# Fitting a Minibinder to a Bacteroidota Histidine Kinase

A surface that mixes exposed hydrophobic side chains with charged groups poses a chemical problem: a binder must cover the greasy parts without stripping polar atoms of water and leaving them unpaired. The target, a histidine kinase from Bacteroidota or possibly one domain of it, presented such a surface across its helices and loops.

Target sequence: MFNNYDFSGKKILIAEDERTNYLFLEALLKRTNAELIWAETGKSALEAVQKDASIDLILMDIKMPEMNGYEATHEIKKLRPNLPIIAQTAYALAGEKEKILGAGCDDYLSKPIMGKVLLEKIDHYINKK

Starting minibinder, 83 residues: SKRAEFDRFRRRSRRELGEEGDDALELMELFFIALVLGDNDEEITEQDLVEFFNDILEKLGLPKSRFRRVVDSFARLIIRLRQ

Co-folded model of the target and the binder:
Amino acid sequence: MFNNYDFSGKKILIAEDERTNYLFLEALLKRTNAELIWAETGKSALEAVQKDASIDLILMDIKMPEMNGYEATHEIKKLRPNLPIIAQTAYALAGEKEKILGAGCDDYLSKPIMGKVLLEKIDHYINKK
Amino acid sequence: SKRAEFDRFRRRSRRELGEEGDDALELMELFFIALVLGDNDEEITEQDLVEFFNDILEKLGLPKSRFRRVVDSFARLIIRLRQ
């Protein structure tokens, strides 16, 4: 969690509708020096991508109100096909893995989020340009 | 077990804080899972955890003075269970 991963100069969009979940993710990423942008809905995540071409990676909660994460992922990939999107999912739901990848997500994380796994997956994708 | 120790801490802390503590205790459980139950070898100090939770309490609009003992106890517990 507080490993020596260095994401200085990188911008991570966190699409998460629950405040406590966002604060948890913020804490996991705090020491990486990444700039964090919080979007509380799929629509606001899409709007953030539309307004900021410098976003390097998205952590996308699939279950959000209004525009859900599948819809947001689809629209974001139309704009920026190479922007890495890592889904956050309740893995216990059958068949969701196939839907996540089918929607255009590059990878997924099962809740509860393990800090080591989160950082390793971000590191894997965030330097792919 | 480490889970049983955290569960005892949570129950004591819930009695002390009441419903107002529920969000902070939920976050503490997420951190317990990530830092103690996870296969995590990162260095973290008691002060790191205290500073983090003081920041969270401020963001949640919760009084630091009322939560001080629980935050300190949580930080010591996590460091002990990681060792």
């Amino acid at each position: 969690m507080f490993n020596n991963y260095d994401f200085s100069g990188k911008k991570i969009l966190i699409a998460e509708d629950e405040r406590t979940n966002y604060l948890f993710l913020e804490a996991l990423l705090k020491r990486t020096n990444a700039e964090l942008i919080w979007a509380e809905t799929g629509k606001s995540a899409l709007e953030a991508v539309q307004k900021d071409a410098s976003i390097d990676l998205i952590l996308m909660d699939i279950k959000m109100p209004e525009m859900n994460g599948y819809e947001a992922t689809h629209e974001i990939k139309k704009l920026r096909p190479n922007l890495p999107i890592i889904a956050q999912t309740a893995y216990a739901l059958a068949g969701e893995k196939e839907k996540i990848l089918g929607a255009g997500c590059d990878d997924y994380l099962s809740k509860p989020i393990m800090g080591k796994v989160l950082l390793e997956k971000i590191d894997h994708y965030i330097n792919k340009k | 077990s480490k889970r049983a120790e955290f569960d005892r801490f949570r129950r004591r802390s819930r009695r002390e804080l009441g419903e107002e503590g529920d969000d902070a205790l939920e976050l503490m459980e997420l951190f317990f899972i990530a830092l103690v139950l996870g296969d995590n070898d990162e260095e973290i100090t008691e002060q790191d955890l205290v500073e983090f939770f003081n920041d969270i309490l401020e963001k949640l609009g919760l009084p630091k003075s009322r939560f001080r003992r629980v935050v300190d106890s949580f930080a010591r517990l996590i460091i002990r269970l990681r060792q």

All structures and binding outcomes described here were computed predictions, not measurements. Each change was made in the binder, on the best design so far, and judged against that design.

## 1. L35I

Leu35, in the binder's second helix, lay against the target's Met1 and Phe2. L35I left the predicted stability of the complex about unchanged and was not kept. Isoleucine, equally hydrophobic, still reached Phe2 but not Met1. The binder's Glu42 also lost its hydrogen bonds to the target backbone, which suggested that they contributed little.

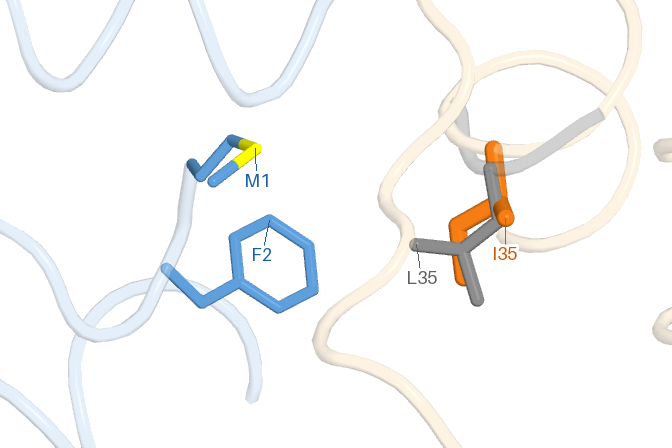
L35I beside the target's Met1 and Phe2, with the old side chain gray, the new one orange and target residues blue. These views use one predicted model apiece and draw its polar contacts as dashes; a bond that most other predictions lack is treated as absent in the text.

## 2. I33W+L60W

The binder's Ile33, in helix 2, covered the target's loop residues Pro112 and Met114, while Leu60, in helix 3, met the target's Arg19 and Leu23. I33W+L60W was predicted to disfavor complex formation and was dropped. The binder could no longer be placed reliably. Either bulky indole may have crowded the interface, but their effects could not be separated.

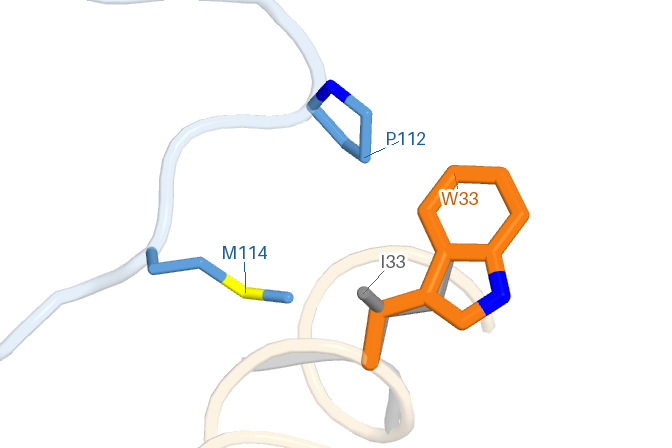
I33W, laid onto the earlier design's pose, with the target's Pro112 and Met114.

## 3. K59Y

Lys59, in binder helix 3, rested on the target's Leu23, formed a salt bridge with Glu26 and hydrogen-bonded through its backbone to Arg19. K59Y made for a worse predicted binder and was set aside. No dependable binding mode emerged. Tyrosine offers hydrophobic surface but no positive charge, so the salt bridge was probably missed.

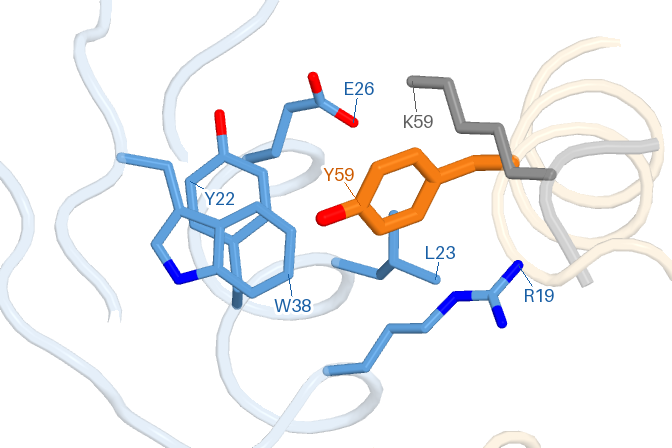
K59Y, laid onto the earlier design's pose, with the target's Arg19, Tyr22, Leu23, Glu26 and Trp38.

## 4. S73A

Ser73, in binder helix 4, had no lasting contact with the target. The S73A substitution was roughly neutral for predicted affinity and was not retained. Alanine also stayed out of the interface. Elsewhere, the binder's Ile44 and Leu60 parted from the target's Phe2 and Arg19, respectively, at no evident cost.

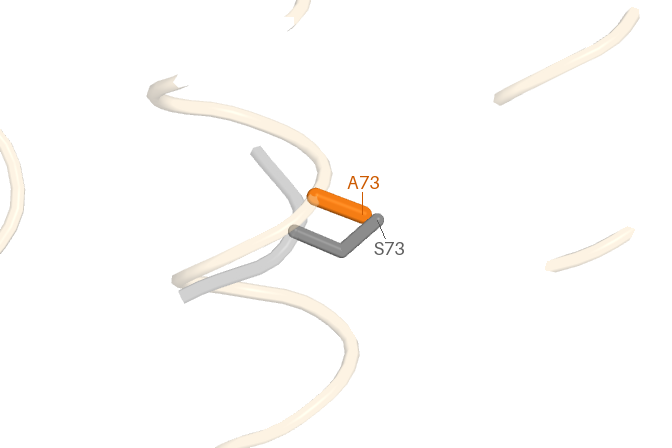
S73A, with no target residue near enough to draw.

## 5. E42G+I44R

The binder's loop residue Glu42 lay along the target's Met1, Phe2 and Asn3, hydrogen-bonding to the backbone of the latter two. Its neighbor Ile44 also touched Phe2. E42G+I44R destabilized the modelled complex and was discarded. The binding geometry became uncertain. Glycine may have loosened the loop, or arginine may have been poorly suited to a hydrophobic contact.

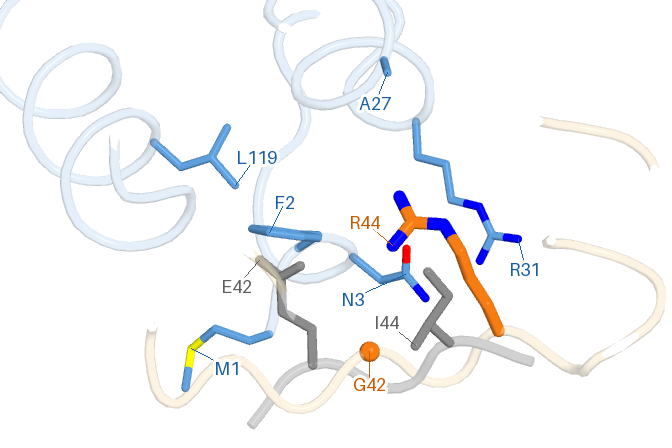
E42G+I44R with the target's Met1, Phe2, Asn3, Ala27, Arg31 and Leu119.

## 6. F31Y+E42F

Phe31, in binder helix 2, sat against the target's Phe24 and Ala27, while the binder's Glu42 engaged the start of the target chain. F31Y+E42F was expected to disfavor complex formation and was not kept. Without a trustworthy pose, the cause remained open: a partly buried hydroxyl or an awkward ring in the loop could each have been responsible.

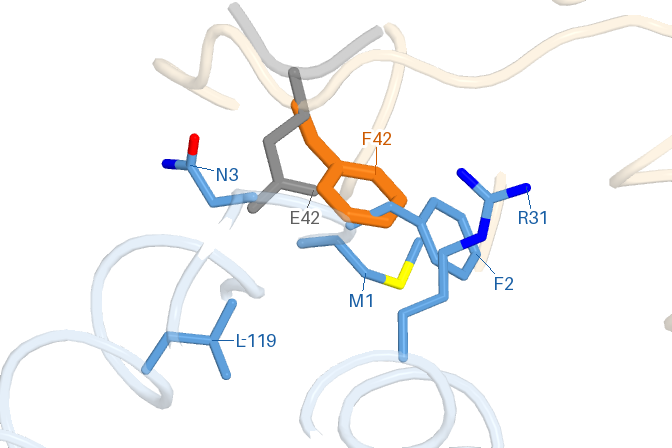
E42F, laid onto the earlier design's pose, with the target's Met1, Phe2, Asn3, Arg31 and Leu119.

## 7. L60Q

The binder's Leu60 leaned on the target's Arg19 and Leu23. Against the target, L60Q made for a worse binder in the prediction and was dropped. Its new contacts could not be assigned with confidence. A polar amide probably made a poor partner for Leu23, since covering it would cost hydrogen bonds to water.

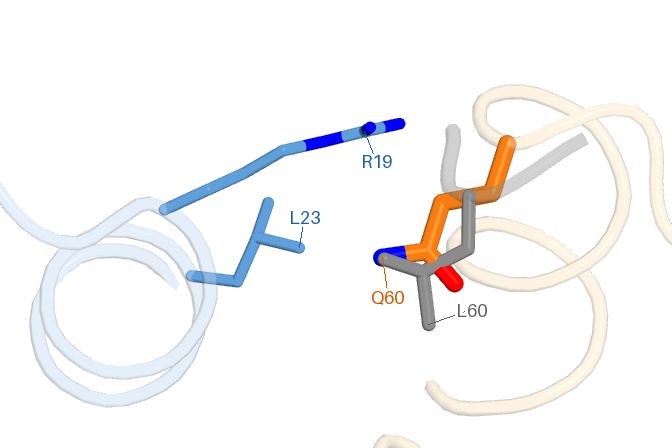
L60Q, laid onto the earlier design's pose, with the target's Arg19 and Leu23.

## 8. D39Y

Asp39, in a binder loop, only grazed the target's Lys116. The D39Y substitution had little effect on computed affinity and was not carried forward. Tyrosine settled against Lys116, while the binder's Glu42 lost its hydrogen bond to the backbone of the target's Phe2. Extra contact here apparently brought no net benefit.

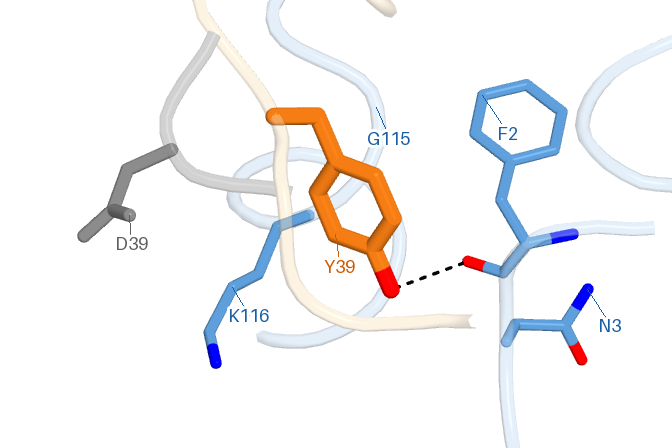
D39Y with the target's Phe2, Asn3, Gly115 and Lys116.

## 9. L30W

Leu30, in binder helix 2, pressed against the target's Phe24. The predicted outcome of L30W was a less stable complex, so leucine stayed. The design found no well-defined position on the target. Tryptophan is also hydrophobic, which pointed to size or shape as the likely difficulty.

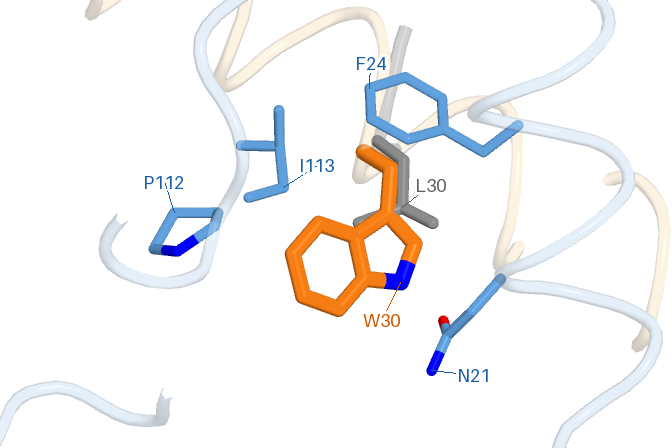
L30W with the target's Asn21, Phe24, Pro112 and Ile113.

## 10. A34D

Ala34, one turn farther along the same binder helix, also touched the target's Phe24. A34D was predicted to favor complex formation strongly, and this became the best design so far.

Aspartate kept the Phe24 contact and added a hydrogen bond to the backbone of the target's Gly115. That glycine lay at the start of a helix, where backbone NH groups often lack partners and welcome a negative charge. Such helix capping plausibly explained the large gain, which came even though the binder's Glu42 lost its hydrogen bonds to the target backbone.

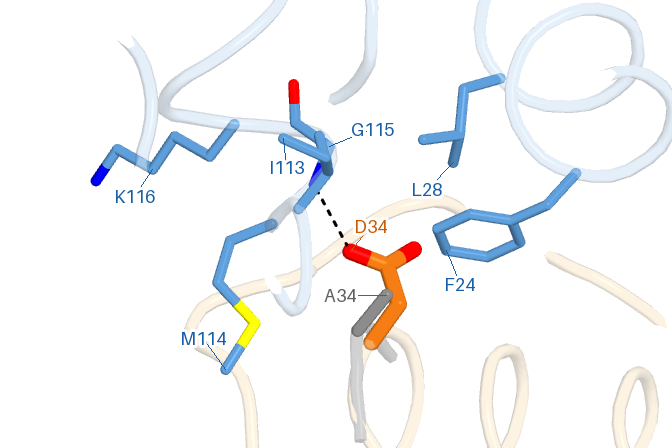
A34D with the target's Phe24, Leu28, Ile113, Met114, Gly115 and Lys116.

## 11. L27I+E42Q

Leu27, in binder helix 2, now touched the target's Thr20, Leu23 and Phe24. The binder's Glu42 lay against the target's Phe2 and formed a salt bridge with Arg31. L27I+E42Q made for a better predicted binder, and both changes were carried forward.

Ile27 kept Thr20 and Leu23, whereas Gln42 merely brushed the target's Asn3. The binder's Asp48 took over the Arg31 salt bridge and its Phe52 reached the target's Lys30, although its Asp55 came near the target's like-charged Glu26. Helix 3 may have seated better overall, but neither change could be credited alone.

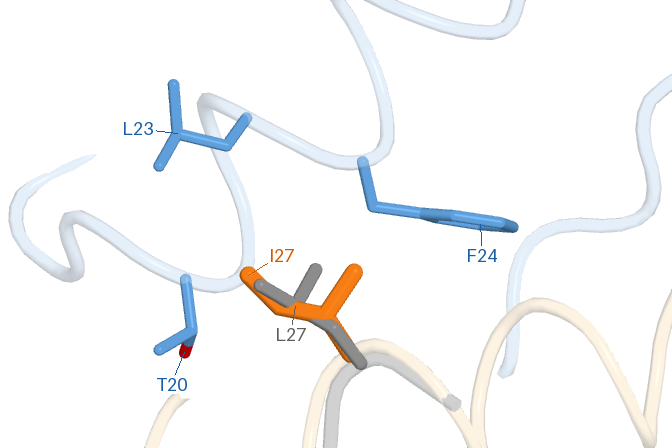
L27I with the target's Thr20, Leu23 and Phe24.

## 12. D41L+D55P

The binder's loop residue Asp41 hydrogen-bonded to the target's Asn3. Asp55, in binder helix 3, paired with the target's Lys30 despite nearby Glu26. D41L+D55P reduced predicted affinity and was rejected. Neither new residue held a target contact, and the binder's Asp48 lost its salt bridge. The lost polar pairings, perhaps with proline distorting the helix, probably outweighed any relief from repulsion.

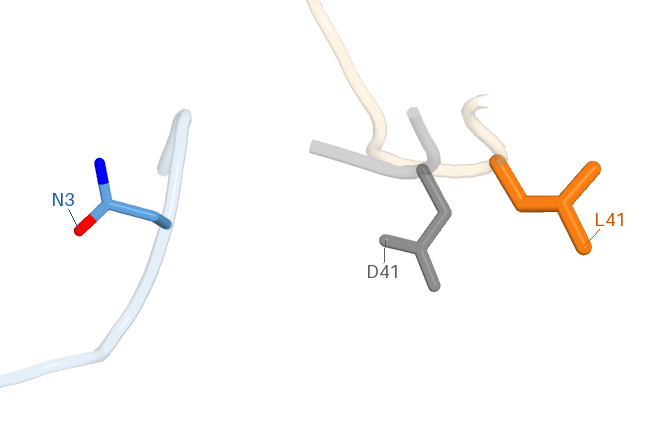
D41L with the target's Asn3.

## 13. F31I

The binder's Phe31 lay over the target's Phe24 and Ala27. F31I greatly destabilized the modelled complex and was discarded. No reliable arrangement of the partners remained. Isoleucine is hydrophobic, but its short, branched shape probably could not replace the reach and flat face of the ring.

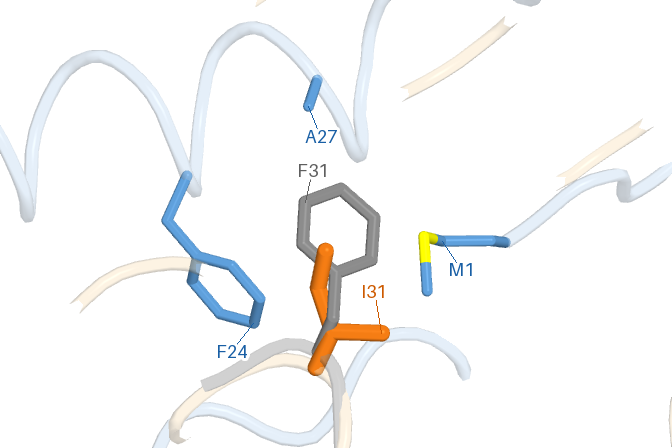
F31I with the target's Met1, Phe24 and Ala27.

## 14. K59W

The binder's Lys59 still engaged the target's Arg19, Leu23 and Glu26. K59W was predicted to disfavor complex formation strongly, and lysine was retained. The binder's placement was again doubtful. As with tyrosine, a neutral aromatic group seemed a poor substitute for a flexible chain that could both cross Leu23 and pair with Glu26.

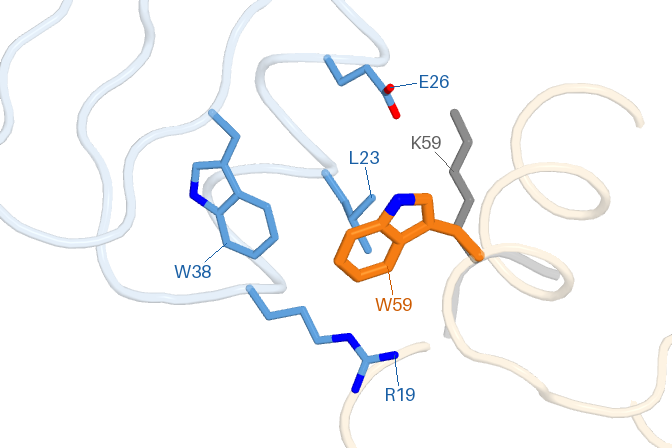
K59W with the target's Arg19, Leu23, Glu26 and Trp38.

## 15. I27V+D72R

The binder's Ile27 contacted the target's Thr20 and Leu23, while Asp72, in binder helix 4, had no regular partner on the target. I27V+D72R made for a far worse predicted binder and was dropped. Valine reached only Thr20, and Arg72 made no lasting contact. The binder's Asp48 and Phe52 also lost the target's Arg31 and Lys30, respectively. Shortening residue 27 was the more direct explanation, but an indirect effect of the charge reversal could not be excluded.

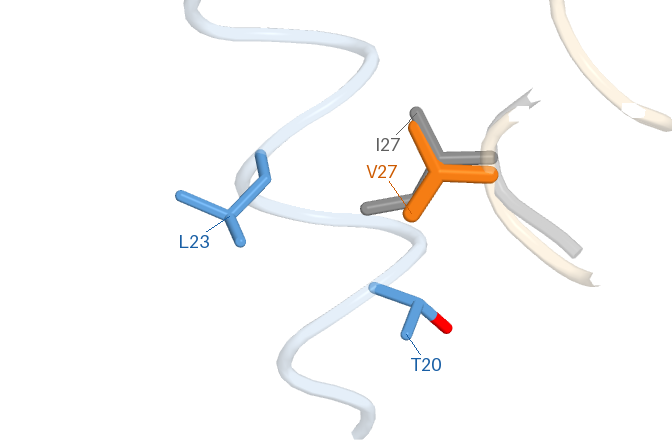
I27V with the target's Thr20 and Leu23.

## 16. F31Y

The binder's Phe31, resting on the target's Phe24 and Ala27, was changed to tyrosine by itself this time. The F31Y substitution sharply reduced predicted affinity and was not kept. No convincing pose resulted. Because tyrosine adds only a hydroxyl, the site probably lacked either room or a hydrogen-bond partner for that group.

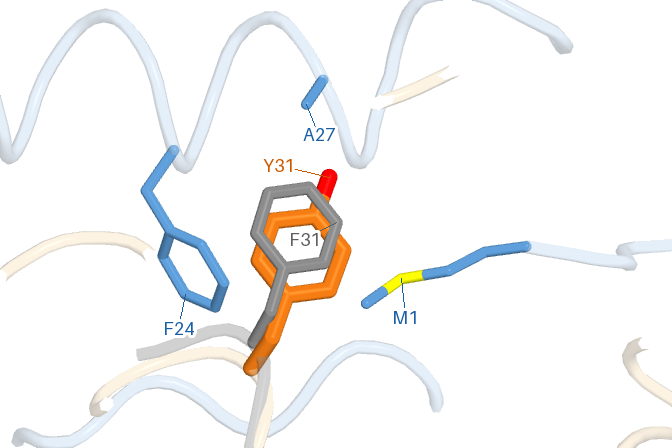
F31Y with the target's Met1, Phe24 and Ala27.

## 17. E16F

Glu16, in binder helix 1, made no persistent target contact. E16F left the computed stability of the complex essentially unchanged and was not adopted. Phenylalanine likewise stayed clear of the target. The binder's Gln42 and Phe52 gained contacts with the target's Phe2 and Arg31, respectively, without apparent benefit.

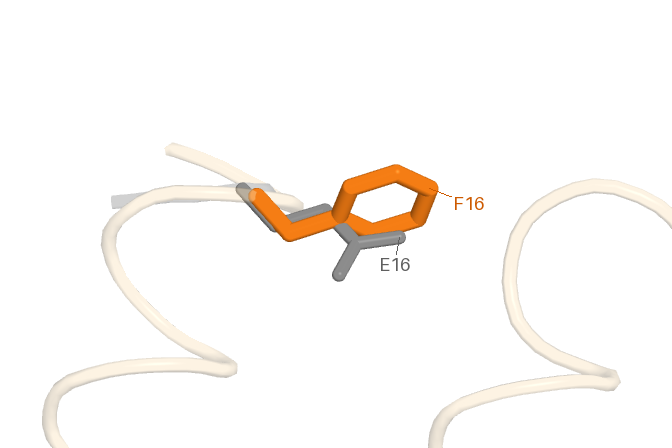
E16F, with no target residue near enough to draw.

## 18. F52L

Phe52, in binder helix 3, leaned on the target's Lys30. F52L was predicted to favor complex formation and was kept. Leucine only skimmed the target's Ala27, while the binder's Gln42 gained contact with the target's Phe2. These contacts did not clearly explain the gain, although a smaller side chain may have let its neighbors settle more comfortably.

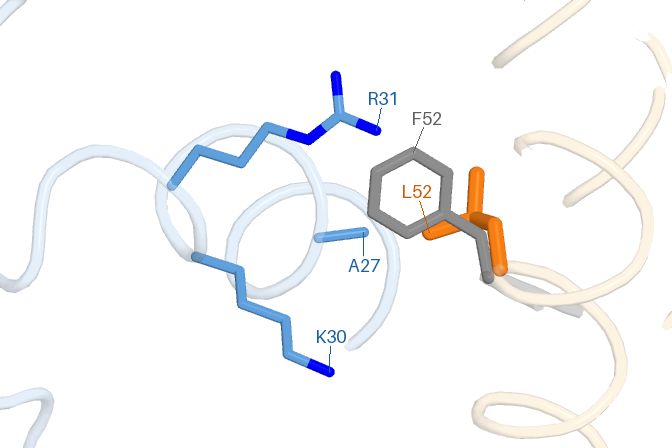
F52L with the target's Ala27, Lys30 and Arg31.

## The resulting design

The best design overall carried L27I+A34D+E42Q+F52L and was predicted to bind far better than the starting design, with a confidently modelled interface.

Final sequence: SKRAEFDRFRRRSRRELGEEGDDALEIMELFFIDLVLGDNDQEITEQDLVELFNDILEKLGLPKSRFRRVVDSFARLIIRLRQ

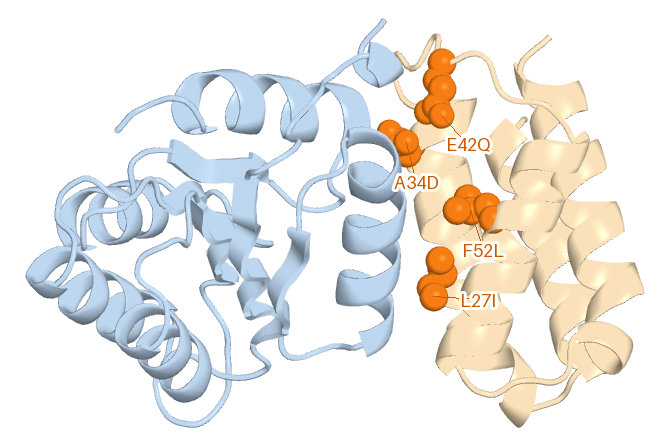
The whole final complex, with the target pale blue, the binder pale orange and side chains that differ from the start as orange spheres.

## What this target wants from a binder

The predictions favored a hydrophobic face on binder helix 2 with a well-placed polar anchor. Leu30 and Phe31 covered the target's Phe24, Ile27 met the target's Thr20 and Leu23, and Ile33 lay on the target's Pro112 and Met114. Aspartate at binder position 34, hydrogen-bonded to the backbone of the target's Gly115, gave the largest predicted gain.

On binder helix 3, the predictions favored leucine over phenylalanine at 52, lysine at 59 to pair with the target's Glu26, and leucine at 60 against the target's Leu23. The binder's Asp55 and Asp39 added salt bridges to the target's Lys30 and Lys116, respectively, although position 39 had tolerated tyrosine. Ile27 and Gln42 were supported only as a pair.

The predictions argued against isoleucine or tyrosine at binder position 31, tryptophan at 30, aromatic residues at 59 and glutamine at 60. Valine at 27 and proline at 55 were also suspect, though neither was tested alone. Single changes away from the interface, at 16 and 73, made little difference. Throughout, matching local shape and polarity appeared to count for more than adding hydrophobic bulk.